A tryptophan on one of the target's helices is the landmark of this site, with a tyrosine beside it and a phenylalanine one turn away. The target is a SWIM-type domain-containing protein from Sporomusaceae, possibly just one domain of it, and our binder is a nanobody.

Target sequence: MQNKLIAQGFEYYWNGAVNHFTKTEATIYQAMITIEENYTVTLKLDDGGVILWIHCKCSCSHSPYCKHIAAAYVALQLQNSSTPKAGLGID

Starting nanobody: QVQLVESGGGLVQTGDSLRLSCAASGRTSSIDAMGWFRQAPGKERELVAAIITSNDRAYYADFAKGRFTISRDNAKNMLYLRMSSLKPEDTAVYYCAAISSNFYGGRVSVKNYWGQGTQVTVSS

In silico complex, binder last:
Amino acid sequence: MQNKLIAQGFEYYWNGAVNHFTKTEATIYQAMITIEENYTVTLKLDDGGVILWIHCKCSCSHSPYCKHIAAAYVALQLQNSSTPKAGLGID
Amino acid sequence: QVQLVESGGGLVQTGDSLRLSCAASGRTSSIDAMGWFRQAPGKERELVAAIITSNDRAYYADFAKGRFTISRDNAKNMLYLRMSSLKPEDTAVYYCAAISSNFYGGRVSVKNYWGQGTQVTVSS
């Protein structure tokens, strides 16, 4: 993910764009993002916490990464830094 | 209930270095991330660099990578931005920023704090 997009992700996160962020499975997270409209971003990680794929339902993705994905990425970094639960199997 | 006060801005020439400082006070233990933003006249505020307080991992905007360094001194509640190889396009008001995040039952709420800003002007 390009640094420019990560910077936009921090800006969106700082403005409260991420409403919910939950671990739905051992290695799957779901984020609800509101920028102009509401979108769900799903993140799949491996056992070591590396992102395997990210998916957003927005129709504006002309590349693998969009602003909703960037905001969710930031939420993942901040949740993991304070209370990491990766590798436990069940949240 | 967090206060941020920037210092270290000023007028410098192209190619100079400058270090910005930010003193944090109040209930700083709840801060998850800190960063520097900048805003040039007529432009939107943009991230320069951010740092996660639990592990000091830093993230940089493309224009800052290789030229700017974010760091902090936890014992003194200080955040720094060392800027080198400054260019006229770096001219802006630079803001110290901090956030406190809560993840209650999957719900996310963010409280953010901003300093008053410090002017950096880079002449050609």
């Amino acid at each position: 993910m390009q640094n420019k997009l990560i910077a936009q992700g921090f800006e969106y996160y700082w403005n409260g764009a991420v409403n919910h962020f939950t671990k739905t499975e051992a290695t799957i997270y779901q984020a609800m993002i509101t920028i102009e409209e509401n979108y769900t971003v799903t993140l799949k990680l491996d056992d070591g916490g590396v992102i395997l794929w990210i998916h957003c339902k927005c129709s504006c993705s002309h590349s693998p990464y969009c602003k909703h994905i960037a905001a969710a990425y930031v939420a993942l970094q901040l949740q993991n830094s304070s209370t990491p639960k990766a590798g436990l199997g069940i949240d | 209930q967090v206060q941020l006060v920037e210092s270290g801005g000023g007028l410098v020439q192209t190619g100079d270095s400058l270090r910005l400082s930010c003193a944090a006070s109040g209930r700083t233990s709840s801060i998850d991330a800190m960063g520097w933003f900048r805003q040039a006249p007529g432009k939107e505020r943009e991230l320069v660099a951010a740092i996660i307080t639990s592990n000091d991992r830093a993230y940089y905007a493309d224009f800052a990578k290789g030229r700017f360094t974010i760091s902090r001194d936890n014992a003194k509640n200080m955040l720094y931005l060392r800027m080198s190889s400054l260019k006229p396009e770096d001219t802006a008001v630079y803001y110290c920023a901090a956030i406190s995040s809560n993840f209650y039952g999957g719900r996310v709420s963010v409280k953010n704090y901003w300093g008053q800003g410090t002017q950096v002007t880079v002449s050609s």

We number each chain sequentially, without an antibody scheme. The structures and binding outcomes are all computed, and no affinity measurement backs them.

That tryptophan is the target's W14, and its neighbours are Y13 and F10. At the start, the binder's framework and CDR3 meet W14, while CDR2 lies against F10 and a second helix around L78. CDR3 also covers Y13 and pairs with the target strand at N19 and F21. Each round edits the running best and is compared with it.

We begin with S101Q in CDR3, which ranks lower than the start. Serine hydrogen-bonds to the target's Y13 and packs against it. Glutamine keeps the bond but reaches over to pack on the target's L78 and bond to its backbone, while the binder's V108 loses contact with target Y13 and V18. The longer side chain may unsettle the loop.

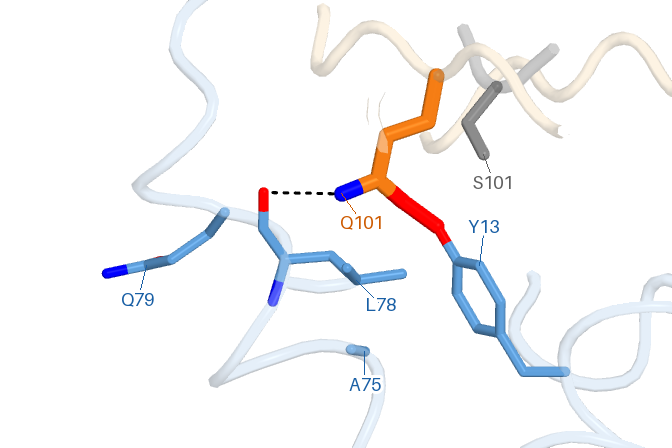
S101Q is shown with the old side chain in gray, the new in orange, and target residues Y13, A75, L78 and Q79 in blue. The close-ups each come from a single predicted structure, whose polar contacts are dashed; some don't hold up in repeat predictions, and the text doesn't count them.

Round two, G35Y/I99L/V110K, is a far poorer predicted binder. Beforehand, G35 in CDR1 only grazes the target's W14, while in CDR3, I99 rests on target Y13 and W14, and V110 on Y13. The variant cannot be placed reliably, so we have no new contacts to read and cannot blame any one edit.

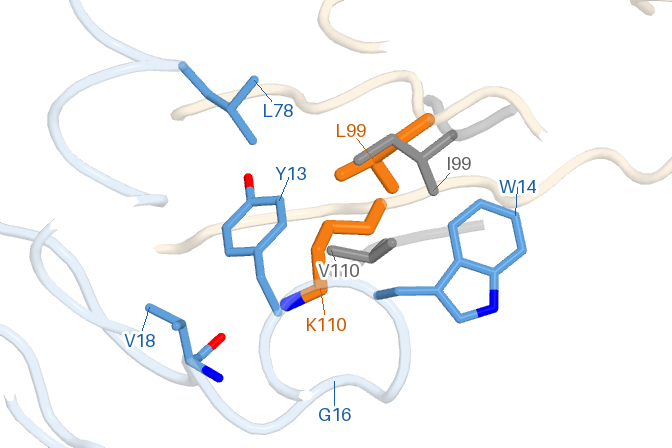
V110K and I99L appear near the target's Y13, W14, V18 and L78.

M34L/S101Q scores below the running best. Methionine or leucine, CDR1 position 34 hardly meets the target's W14. Q101 again trades packing on target Y13 for L78, and the binder's V108 loses its backbone bond to target N19. The resemblance to round one suggests glutamine is responsible.

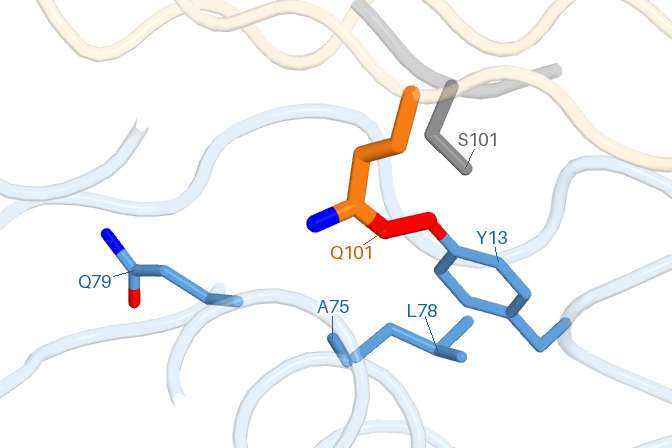
S101Q sits among the target's Y13, A75, L78 and Q79.

Next, I99L/S100R/F103Y, all in CDR3, is predicted to strengthen binding. Leucine covers the target's Y13 and W14 as isoleucine did, and position 100 has no lasting contact either way. Y103 keeps the phenylalanine's packing on target F21 and Q79 and adds hydrogen bonds to Y13 and the A75 backbone. Its hydroxyl is a plausible explanation, though it is not tested alone. All three edits carry forward.

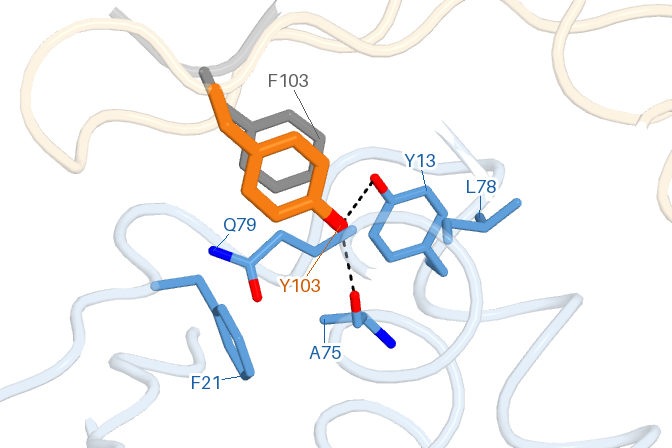
F103Y is drawn with the target's Y13, F21, A75, L78 and Q79.

With M34G/G35L in CDR1, the design ranks far lower. Both original residues merely brush the target's W14, and no dependable pose emerges for the variant. Position 34 usually points into a nanobody's core, so glycine might destabilize the fold, but we cannot separate that from the effect of leucine.

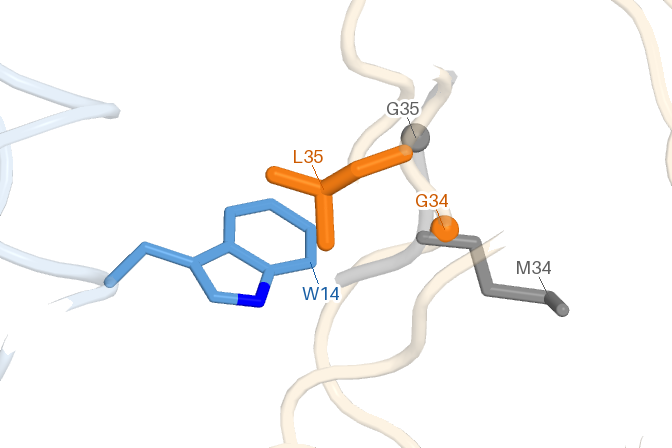
G35L and M34G are shown by the target's W14, with the variant laid onto the earlier pose.

Round six, D32S/V110K, is a better predicted binder. In CDR1, position 32 gives up a hydrogen bond to the target's S82. In CDR3, where valine packed only on target Y13, lysine lies against both Y13 and W14 and bonds to the W14 backbone. That makes chemical sense: its hydrocarbon stem can cover rings while its amine reaches a carbonyl. The edits share the credit, and we keep both.

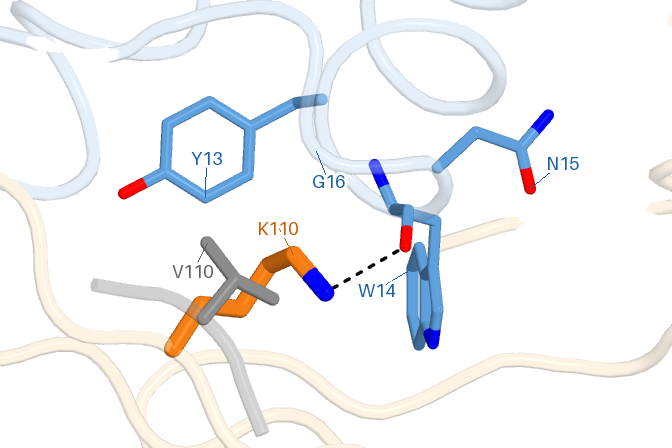
V110K is seen beside the target's Y13, W14, N15 and G16.

L99D is expected to reduce affinity. Aspartate still touches the target's Y13 and W14, and even hydrogen-bonds to Y13. But the pose shifts, the binder's S101 lets go of Y13, and its Y103 loses the bond to target A75. The new bond probably cannot repay the cost of putting a charge against these rings.

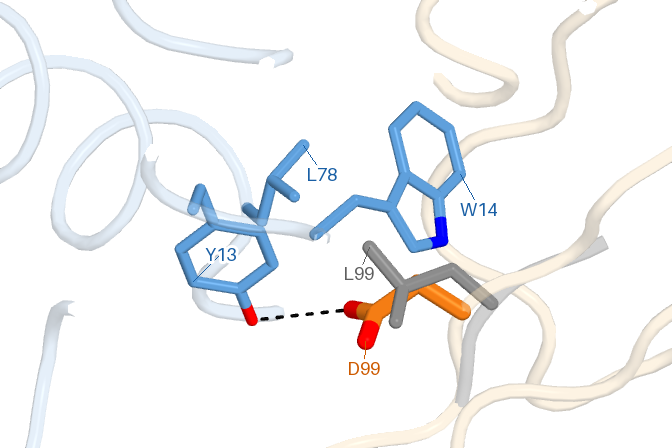
L99D appears with the target's Y13, W14 and L78.

G35Y, on its own, scores above the running best. Where glycine scarcely reached the target's W14, tyrosine packs against both F10 and W14 and hydrogen-bonds to the F10 backbone, apparently filling an empty space. The binder's A33 trades target W14 for L78, and its S32 gains a backbone bond to target S81. We keep the tyrosine.

Notice that the running best now holds all three edits from round two, alongside D32S/S100R/F103Y. The surrounding sequence seems to matter, though the contacts do not tell us why.

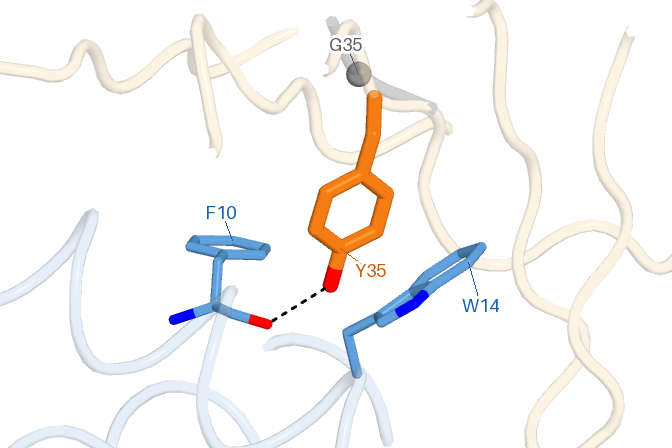
G35Y is shown with the target's F10 and W14.

R27K/A58V/G106D is predicted to weaken binding. Position 27 in CDR1 has no persistent contact before or after, and position 58 in CDR2 loses a faint touch on the target's N3. In CDR3, D106 keeps glycine's backbone bond to target F21 and adds packing on T22. Elsewhere, the framework's D62 loses its salt bridge to target K4, which may contribute, but we cannot trace that to one edit.

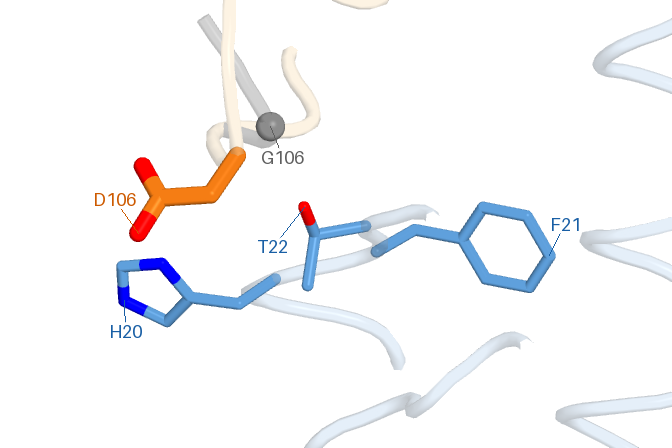
G106D is drawn beside the target's H20, F21 and T22.

Round ten, Y59L/A97Q, scores far below the running best. Y59 in CDR2 had spread across the target's I6, A7 and F10, and A97 in CDR3 had sat against W14. With no credible pose to inspect, we can only suppose that leucine covers too little, that glutamine crowds the tryptophan, or both.

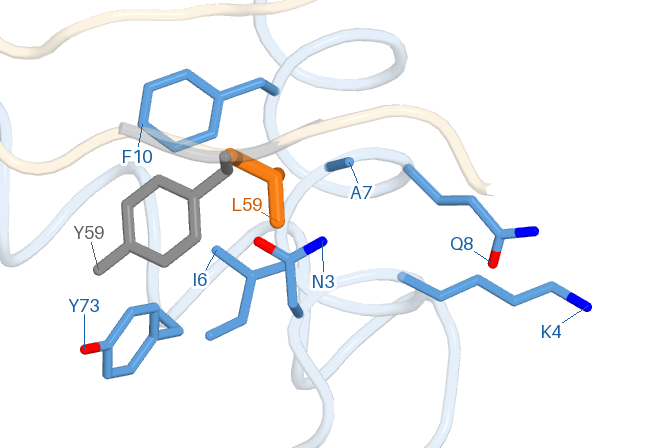
Y59L is shown near the target's I6, A7 and F10, with the variant laid onto the earlier pose.

The single edit K110I makes a much poorer predicted binder. Lysine had covered the target's Y13 and W14 and bonded to the W14 backbone, whereas the isoleucine variant finds no reliable pose. Losing the amine and the reach may matter. Yet earlier designs docked with valine here, so the size of the drop is not fully explained.

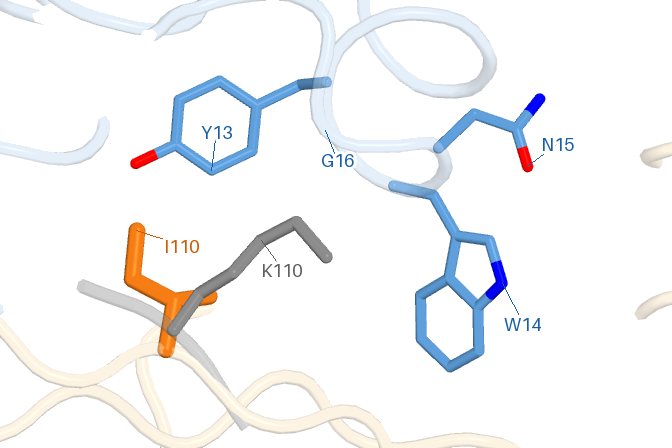
K110I appears by the target's Y13, W14, N15 and G16, with the variant laid onto the earlier pose.

S32N ranks about level with the running best. This CDR1 position exchanges a backbone hydrogen bond to the target's S81 for packing on L78, seemingly an even trade. Serine stays.

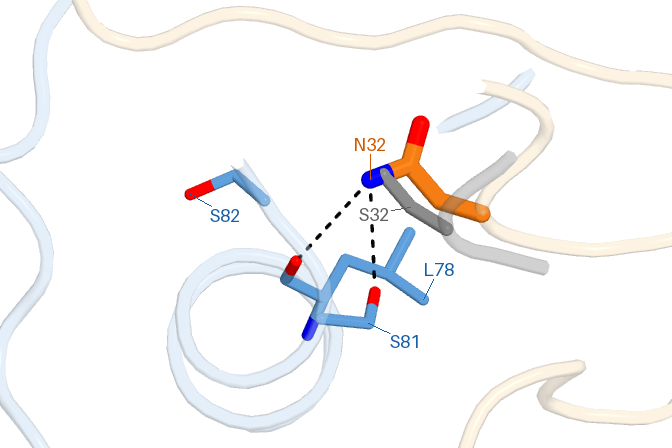
S32N is seen with the target's L78, S81 and S82.

I31N/G106T/V108T is expected to lower affinity. Position 31 in CDR1 loses only a glancing contact with the target's S81. In CDR3, T106 bonds to target H20 and touches T22, but the backbone pairing with F21 is gone. T108 loses valine's backbone bond to target N19 and most of its packing across Y13, V18, N19 and H20. Loosening this strand pairing is a likely cause, although no edit is isolated.

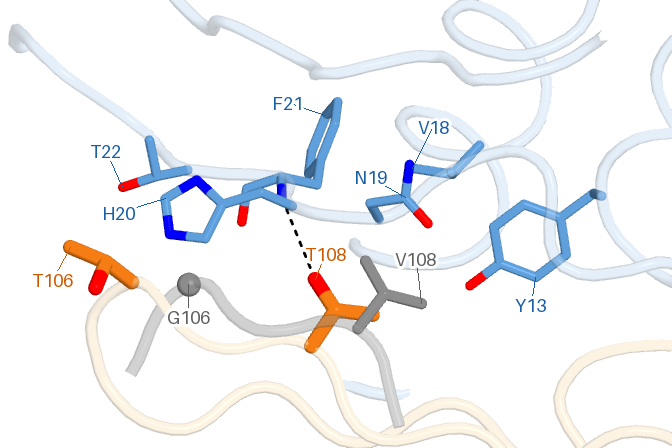
V108T and G106T are drawn with the target's Y13 and its stretch from V18 to T22.

For Y35H/A50D/L99K, predicted binding is far weaker. The original residues all rest on the target's aromatic patch: Y35 on F10 and W14, A50 of CDR2 on F10, and L99 on Y13 and W14. The variant has no trustworthy pose. Charge on this nonpolar surface is a reasonable suspect, in keeping with L99D.

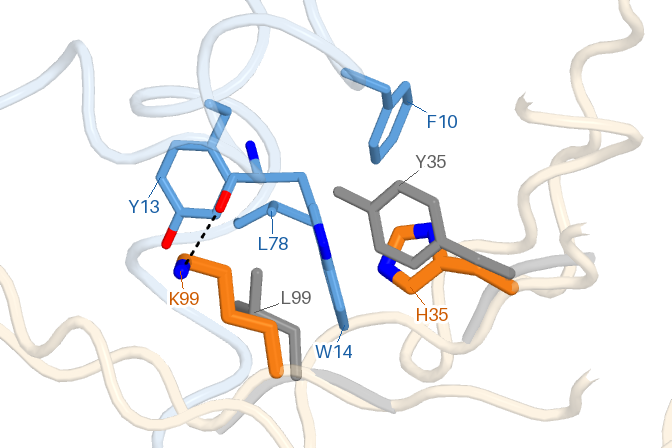
L99K and Y35H appear with the target's F10, Y13, W14 and L78.

Y35G/L99I/N102D ranks lower. Returning to glycine removes the ring's packing on the target's F10 and W14 and its bond to the F10 backbone. I99 retains leucine's contacts, and CDR3 position 102 loses a marginal touch on target S82. The binder's K110 also stops packing on target Y13 and W14. Given round eight, the missing tyrosine probably explains much of the decline.

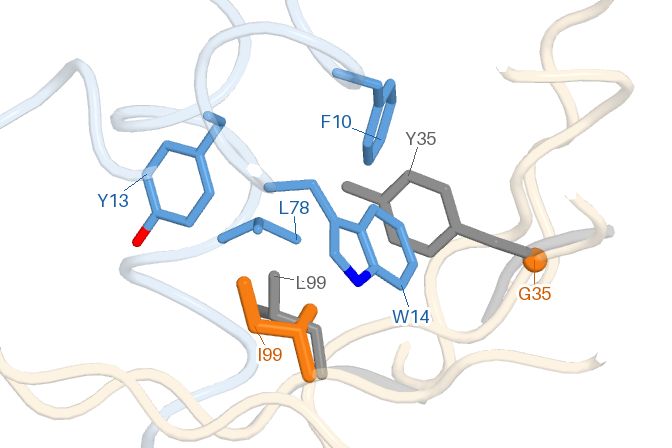
L99I and Y35G are shown among the target's F10, Y13, W14 and L78.

I52D/S101L leaves predicted binding essentially unchanged. In CDR2, aspartate only skims the target's F10, Q77 and L78, where isoleucine had packed. L101 gives up hydrogen bonds to target Y13 and S82 but packs on Y13, L78 and Q79, and the pose shifts. Gains and losses may cancel, and neither edit is kept.

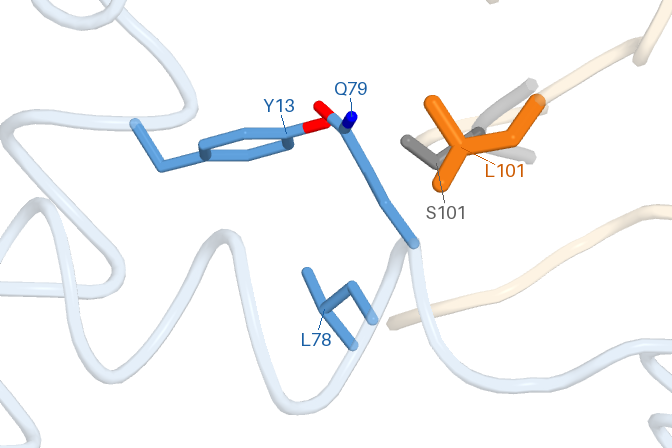
S101L is drawn with the target's Y13, L78 and Q79.

The best design overall is therefore the one from round eight, carrying D32S/G35Y/I99L/S100R/F103Y/V110K. It ranks far above the start, and its interface is predicted with confidence.

Final nanobody: QVQLVESGGGLVQTGDSLRLSCAASGRTSSISAMYWFRQAPGKERELVAAIITSNDRAYYADFAKGRFTISRDNAKNMLYLRMSSLKPEDTAVYYCAALRSNYYGGRVSKKNYWGQGTQVTVSS

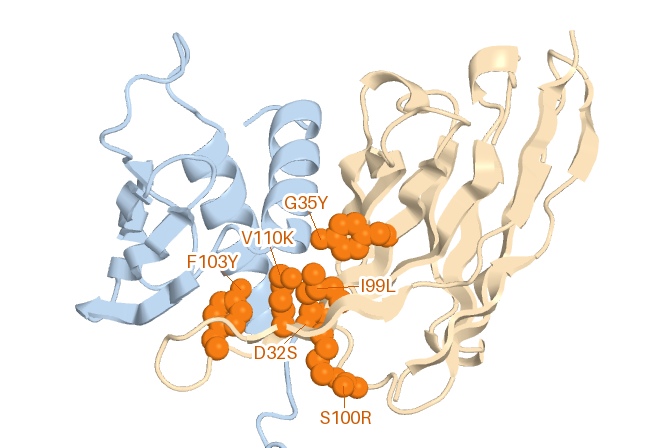
The whole final complex shows the target in pale blue, the binder in pale orange, and side chains that differ from the start as orange spheres.

So what does this target want? The predictions favor close coverage of its F10, Y13 and W14, by side chains that can also bond to nearby backbone. On the binder, that means tyrosine at 35 and lysine at 110, both supported by single edits, with leucine or isoleucine at 99. Tyrosine at 103 looks useful for linking target Y13 to A75, though it arrives with other edits.

With less direct evidence, the predictions also favor keeping the binder's G106 and V108 against the target strand, Y59 along the first helix, D62 by target K4, and small residues at 50 and 97. Binder position 32 takes serine or asparagine. They argue against charge at 99, glutamine at 101 and isoleucine at 110, and against adding a hydrogen bond at the expense of the contacts around it.